Shaping an antibody Fv against a phage tail protein

The target is a phage tail protein, possibly just one domain of it. Its site is a largely helical surface with neighbouring strand and loop residues, where charged side chains lie among hydrophobic ones.

The target sequence is: MQVYAQQNDNLDAILYRHFGRSEGLLEITCELNPHLMDKPIIPIGTPVILPDADTEKISVANDTIQLWS

The starting Fv, with its heavy (HC) and light (LC) variable domains, is: VH: QVQLVQSGAEVRKPGASVKVSCKASGDSFSNYVFSWVRQAPGQGLEWMGSIIVIYDVTAYAQKFQGRVTITADESTSTAYMELSSLRSEDTAIYYCARHERGKGYFDSWGKGTLVTVSS VL: DIQMTQSPSTLSASIGDRVTITCRASEGIDDFLAWYQQKPGKAPKLLIYKASNLQSGAPSRFSGSGSGTDFTLTISSLQPDDFATYYCQQFYTILRTFGGGTKLEIK

Computed backbone of the complex, before any changes:
């Protein structure tokens, strides 16, 4: 799904607003939006492609992802 | 040497499905994003979709949504693309391509698989 | 959808010429653009990534420039091996799009 950045958004804020967390979703979302990887603040109105909620794994996948980043 | 080995040419009738494979040699299959790009005779390149292997997350071009399925099998280091409800317009060379997570540009390509759809 | 427009569609040039191919995006893509070279009967090959970075093993006569919406691929001195079709491609998001291609003909 696609959403739009609000004023002073970073990727953590967007993910938290839409999913209630950002943990385990950052790397997936950066892969969906390569241009966001190094942006501390995302300009207002920027389209952002979000992962589907059901693609998230709980603790095991999150722990593995953190070891790689 | 070629790092991406694709399955052989296929001939199908309209309405059928085809599944093309792309076997990766080398290490760390789950560290890659695999994409499928097709090229009809005399035409340009057309991105069909991608799979982020480690997350099992796919994205598809709107044109192919509902007809294409991209999967990956980590145990065999093989990515797959299945295209259903084939039409003559689907006659093309189907390339697999990949990149490491975080890159986004296709630095490795298979040699392509010719799929011919004829009545 | 981010549309990529390449020009020209066909370009004829002589060995030794300086050649410029352009690519224009329908919206800003920063520097998230790649260039590929494709020879007849072969798979595409990465030439330039992130608008201006020459891929390892690519000849130094190739260069890329631009950001935002307007990008160029330049060959400083055309060689016979450069006869190919060139494609730009945006990777601003996972939803990739390619330009229509530029066929470079020697002569």
């Amino acid at each position: 799904m696609q959403v739009y950045a609000q004023q002073n958004d970073n990727l953590d804020a967007i993910l938290y607003r839409h999913f209630g967390r950002s943990e385990g979703l950052l790397e997936i979302t950066c892969e969906l939006n390569p241009h966001l990887m190094d942006k501390p603040i995302i300009p207002i109105g920027t389209p952002v492609i979000l992962p589907d909620a059901d693609t998230e794994k709980i603790s095991v996948a999150n722990d593995t992802i953190q070891l790689w980043s | 040497q070629v790092q991406l080995v694709q399955s052989g040419a296929e001939v199908r009738k309209p309405g059928a499905s085809v599944k093309v494979s792309c076997k990766a040699s080398g290490d760390s299959f789950s560290n890659y994003v695999f994409s499928w790009v097709r090229q009809a005779p005399g035409q340009g390149l057309e991105w069909m979709g991608s799979i982020i292997v480690i997350y099992d997350v796919t994205a598809y071009a709107q044109k192919f949504q509902g007809r294409v399925t991209i999967t990956a099998d980590e145990s065999t280091s093989t990515a797959y693309m299945e295209l259903s409800s084939l039409r003559s317009e689907d006659t093309a060379i189907y390339y697999c391509a990949r990149h490491e997570r975080g890159k986004g540009y296709f630095d490795s390509w298979g040699k392509g698989t010719l799929v011919t759809v004829s009545s | 959808d981010i549309q990529m427009t390449q020009s020209p569609s066909t370009l004829s040039a002589s060995i030794g010429d300086r050649v410029t191919i352009t690519c224009r995006a329908s919206e800003g893509i920063d520097d998230f653009l790649a260039w590929y070279q494709q020879k007849p009967g072969k798979a595409p090959k990465l030439l330039i990534y992130k608008a201006s970075n020459l891929q390892s093993g690519a000849p130094s006569r190739f260069s890329g420039s631009g950001s935002g919406t307007d990008f160029t691929l330049t060959i400083s001195s055309l060689q016979p091996d450069d006869f190919a079709t060139y494609y730009c491609q945006q990777f601003y998001t996972i939803l990739r799009t390619f330009g229509g291609g530029t066929k470079l003909e020697i002569k």

All structures and binding outcomes here are computed, and none comes from an experiment. Numbering runs sequentially along each chain, without an antibody scheme. Binder residues carry HC or LC, and unprefixed residues belong to the target.

At the start, the heavy chain faces the helix bearing target Glu27, Ile28 and Glu31. HC Tyr55 hydrogen bonds to Glu27 and rests against it and Ile28. HC Arg101 forms a salt bridge with Glu27, while Glu31 is flanked by HC Val33, HC Ile52 and HC Arg101 and hydrogen bonded to the backbone of HC Gly102. On the light chain, CDR-L3 runs past Leu32, His35 and Ile49, LC Phe32 covers Pro34 and His35, and LC Asp30 pairs with Lys39. Each candidate is built on the incumbent, the best design so far, and compared with it.

The first candidate is LC Ile94Asn, and predicted binding is far weaker. This CDR-L3 isoleucine lies against target Leu32, and their backbones share a hydrogen bond. With asparagine, the Fv can no longer be placed reliably on the target. A polar amide is probably a poor partner for leucine, and losing the hydrophobic fit may unsettle the backbone pairing too. The starting design remains the incumbent.

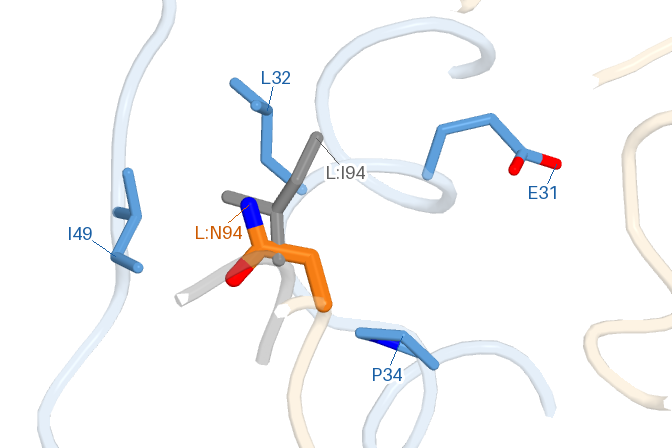
LC Ile94Asn near target Glu31, Leu32, Pro34 and Ile49, with the old side chain gray, the new one orange and target residues blue. In every panel, a dashed line is a polar contact in that particular model; only those that persist from model to model count as bonds in the text.

HC Tyr55Ile + LC Asp30Glu + LC Tyr92Gly is predicted to bind much more weakly. The original residues reach Glu27 and Ile28, Lys39, and His35, respectively. Isoleucine cannot offer the tyrosine's hydrogen bond, and glycine leaves no ring to lie against His35, although glutamate keeps the negative charge. No dependable binding geometry emerges, so the blame cannot be divided, and all three are dropped.

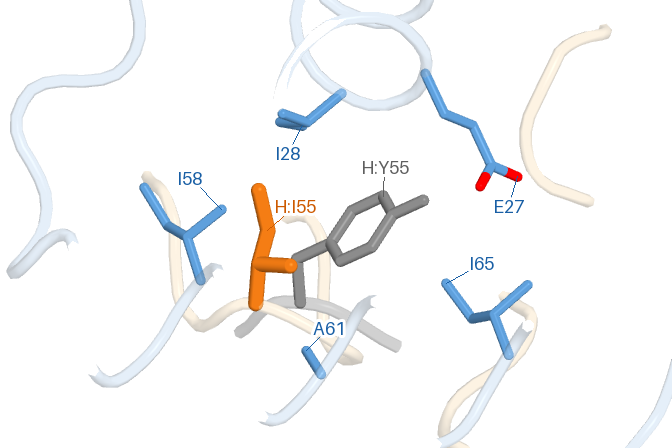
HC Tyr55Ile with target Glu27, Ile28, Ile58, Ala61 and Ile65.

With LC Thr93Asp, predicted affinity is essentially unchanged. Threonine touches Ile49 on a target strand, and aspartate does the same. That a charge is tolerated here suggests the contact is partly exposed to solvent. The incumbent keeps its threonine.

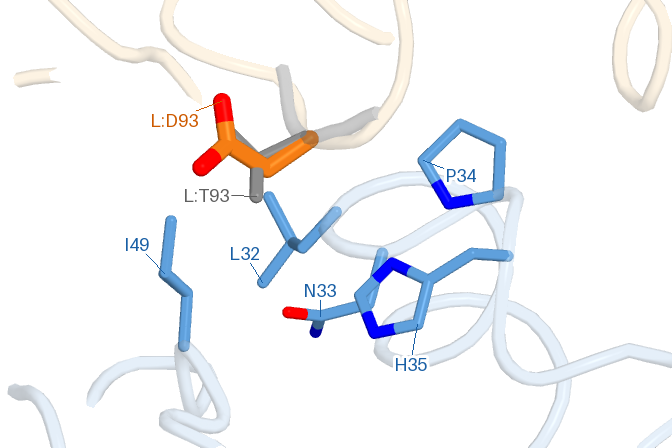
LC Thr93Asp beside target Leu32, Asn33, Pro34, His35 and Ile49.

LC Ile94Tyr is expected to be a much weaker binder. Where isoleucine offers close contact and a backbone hydrogen bond to Leu32, tyrosine leaves the complex without a well-defined arrangement. The ring may be too bulky to let the backbones meet. Taken with the asparagine result, this points to a need for a compact hydrophobic side chain, and isoleucine stays.

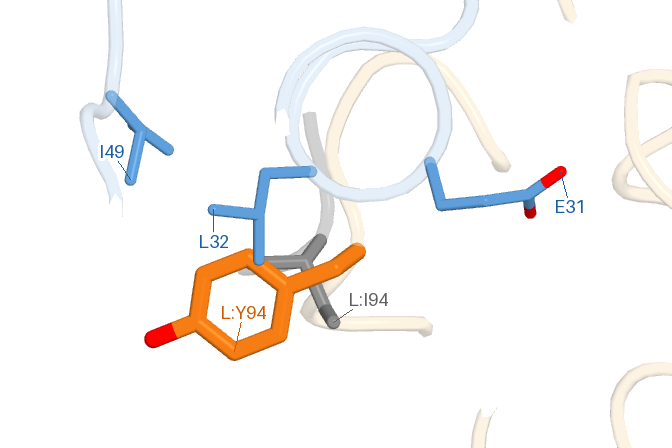
LC Ile94Tyr with target Glu31, Leu32 and Ile49.

For HC Arg101Leu + LC Asp30Ser + LC Leu95Asp, predicted affinity falls sharply. The first two substitutions remove the charges that pair with Glu27 and Lys39, and the third puts a carboxylate where leucine meets Ile49. Each is a plausible liability, but the modelled placement is too uncertain to show which matters most. None is kept.

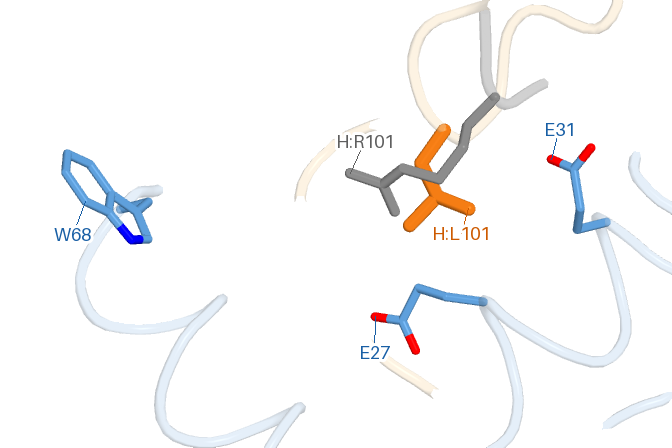
HC Arg101Leu with target Glu27, Glu31 and Trp68.

Next is LC Leu95Tyr, which is predicted to bind more tightly. Both residues lie against Ile49, so the partner is the same, but the aromatic ring may present a broader surface to it. Across the interface, HC Tyr55 also picks up a contact with Ile58, perhaps through a small shift of the Fv. This candidate becomes the incumbent.

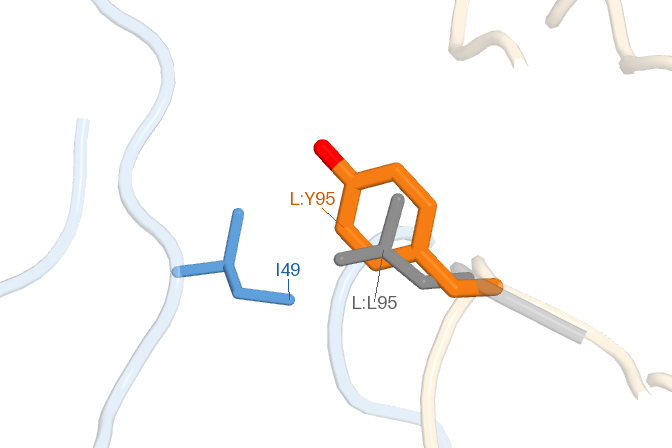
LC Leu95Tyr next to target Ile49.

Predicted binding is stronger with HC Gly102Phe. Glycine at this CDR-H3 position contributes only a backbone hydrogen bond to Glu31. Phenylalanine preserves that bond and lays its ring against Glu27, Cys30 and Met37. The sulfur-containing side chains make good neighbours for an aromatic ring, and covering them probably outweighs the contact that HC Arg101 loses with Glu31. The substitution joins LC Leu95Tyr in the incumbent.

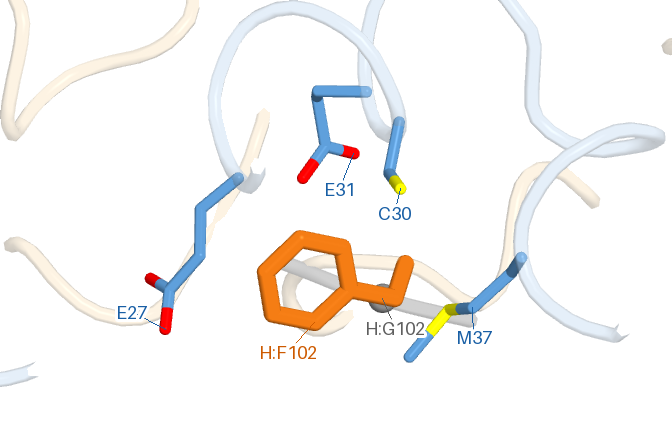
HC Gly102Phe among target Glu27, Cys30, Glu31 and Met37.

LC Thr93Asn leaves predicted binding about where it was. Asparagine maintains the contact with Ile49, just as aspartate does, so small polar side chains appear interchangeable here. The incumbent is unchanged.

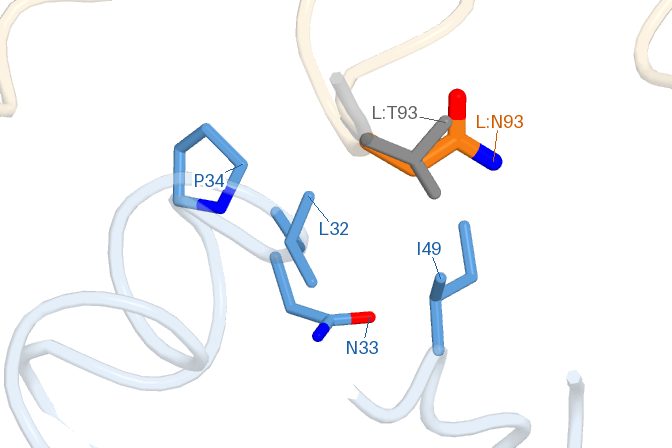
LC Thr93Asn beside target Leu32, Asn33, Pro34 and Ile49.

HC Lys103Thr is inferior by the score. Neither lysine nor threonine makes a lasting contact with the target, so the contacts do not explain the result. An effect on the shape of CDR-H3 or on its charge is possible, but that is conjecture. Lysine is retained.

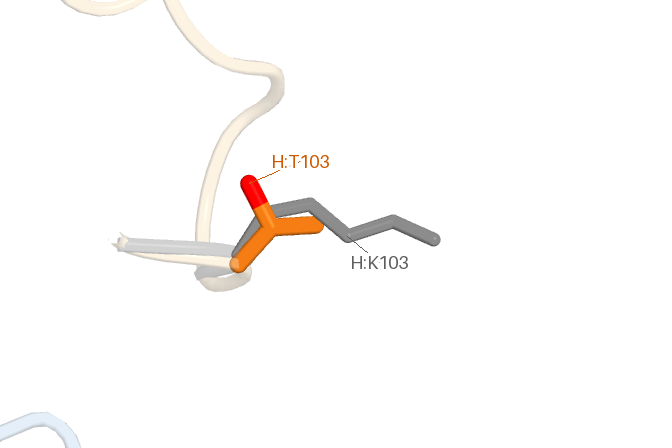
HC Lys103Thr, with no target residue near enough to be drawn.

The combination HC His99Tyr + LC Asp30Glu + LC Thr93Asn is expected to be a stronger binder. The CDR-H3 histidine only grazes Glu31, whereas the longer tyrosine hydrogen bonds to it. LC Glu30 preserves the salt bridge with Lys39, and LC Asn93 still meets Ile49. The new hydrogen bond is an attractive explanation, particularly since LC Thr93Asn alone makes little difference, but neither of the other substitutions is tested singly. All three pass into the incumbent.

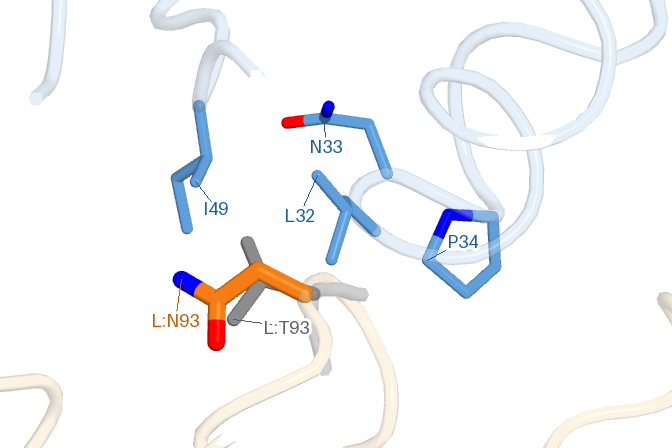
LC Thr93Asn, one of this candidate's substitutions, with target Leu32, Asn33, Pro34 and Ile49.

With HC Tyr55Phe + LC Tyr92Val + LC Ile94Ser, predicted binding is far weaker. HC Phe55 stays against Glu27 and Ile28 and also reaches Ile58, Ala61 and Asn62, but it has no hydroxyl to bond with Glu27. LC Val92 keeps the backbone hydrogen bond and contact with His35, yet misses Pro47, which the incumbent's tyrosine now touches. LC Ser94 retains both interactions with Leu32, though with less hydrophobic surface. Any of these losses could matter, and the wider reach of the phenylalanine does not make up for them. The set is discarded.

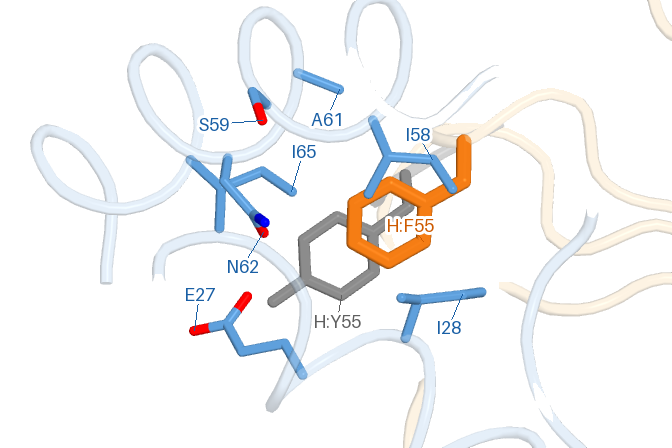
HC Tyr55Phe with target Glu27, Ile28, Ile58, Ala61 and Asn62 among its surroundings.

On substituting LC Phe91Gln, predicted affinity drops steeply. Both side chains merely brush Pro34, so direct contacts do not account for it. The phenylalanine may instead support CDR-L3 or its fit against the heavy chain, a job that a flexible polar residue would do poorly. The incumbent stands.

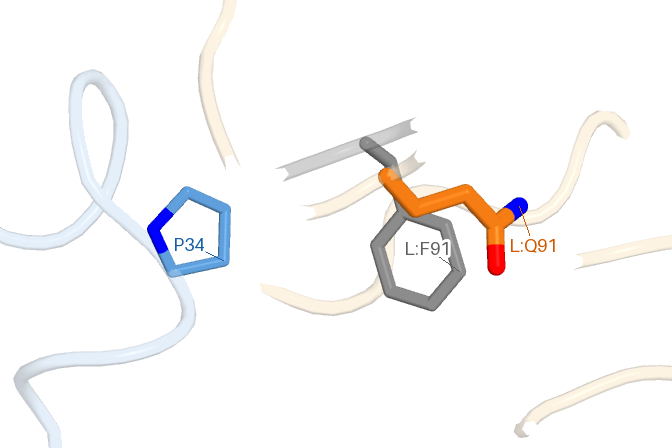
LC Phe91Gln near target Pro34.

HC Val33Leu + HC Tyr99Arg + LC Tyr92Phe is predicted to bind much more weakly. Although larger than valine, HC Leu33 makes only marginal contact with Glu31. HC Arg99 replaces the hydrogen bond to Glu31 with a salt bridge, and LC Phe92 holds on to His35 but loses Pro47. Elsewhere, HC Tyr55 gains contact with Ile58 and HC Arg101 with Glu31. The individual effects cannot be separated, but a new salt bridge and extra contacts evidently do not guarantee a better prediction. Nothing is carried forward.

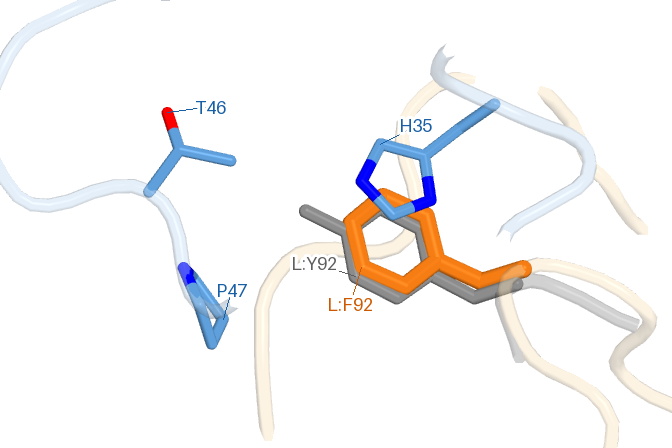
LC Tyr92Phe with target His35, Thr46 and Pro47.

Predicted binding is weaker for LC Asn93Arg. Arginine still touches Ile49, but HC Val33 loses its contact with Glu31. A position that accepts threonine, aspartate and asparagine may have trouble with a long, positive side chain, which could nudge the whole Fv. Asparagine stays.

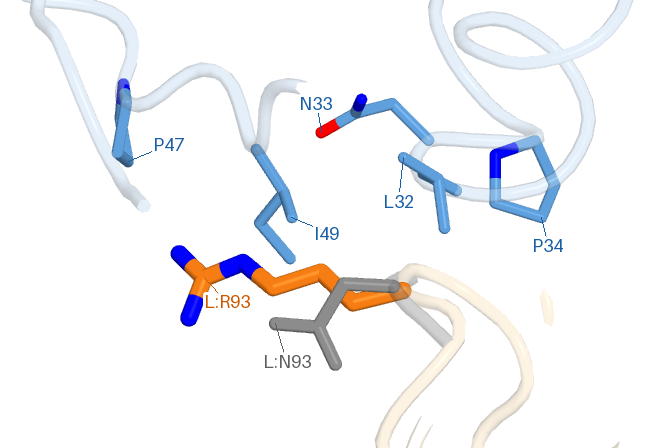
LC Asn93Arg with target Leu32, Asn33, Pro34, Pro47 and Ile49.

LC Tyr92Gly, on its own, is far inferior by the score. Tyrosine spans His35 and Pro47 and makes a backbone hydrogen bond to His35. Glycine loses that bond and only skims Asn33, Pro34 and His35, while HC Tyr55 also loses its close fit against Glu27. The side chain probably both supplies surface and steadies the backbone. This substitution could therefore have been enough to undermine the earlier combination containing it, and it is again discarded.

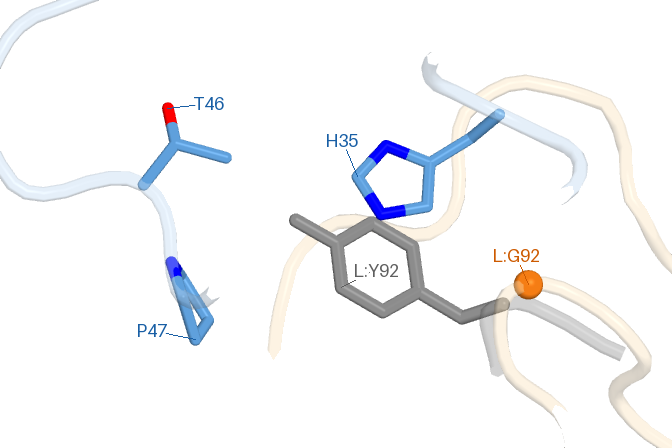
LC Tyr92Gly with target His35, Thr46 and Pro47.

The best design overall carries HC His99Tyr + HC Gly102Phe + LC Asp30Glu + LC Thr93Asn + LC Leu95Tyr. It is predicted to bind much more tightly than the starting Fv, through a confidently modelled interface in which HC Val57 also touches target Thr55.

Its sequence is: VH: QVQLVQSGAEVRKPGASVKVSCKASGDSFSNYVFSWVRQAPGQGLEWMGSIIVIYDVTAYAQKFQGRVTITADESTSTAYMELSSLRSEDTAIYYCARYERFKGYFDSWGKGTLVTVSS VL: DIQMTQSPSTLSASIGDRVTITCRASEGIEDFLAWYQQKPGKAPKLLIYKASNLQSGAPSRFSGSGSGTDFTLTISSLQPDDFATYYCQQFYNIYRTFGGGTKLEIK

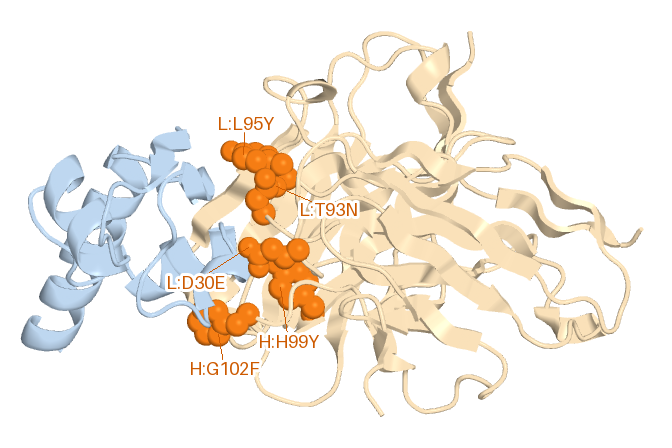
The whole final complex, with the target pale blue, the binder pale orange and the side chains that differ from the start as orange spheres.

Against this target, the predictions favor a heavy chain that meets the acidic helix with polar partners and covers the hydrophobic surface beside it. Phenylalanine at HC 102, over Cys30 and Met37, is supported by a single substitution. The favored design also has HC Tyr55 and HC Arg101 at Glu27, HC Tyr99 and HC Val33 at Glu31, and an acidic LC 30 opposite Lys39, although these positions vary only in combinations.

In CDR-L3, the predictions favor isoleucine at LC 94 against Leu32, tyrosine at LC 92 across His35 and Pro47, tyrosine at LC 95 against Ile49, and a small polar residue at LC 93. They argue against asparagine or tyrosine at LC 94, glycine at LC 92 and arginine at LC 93. They also favor keeping LC Phe91 and HC Lys103, whose replacement lowers predicted affinity even though they have little or no contact with the target.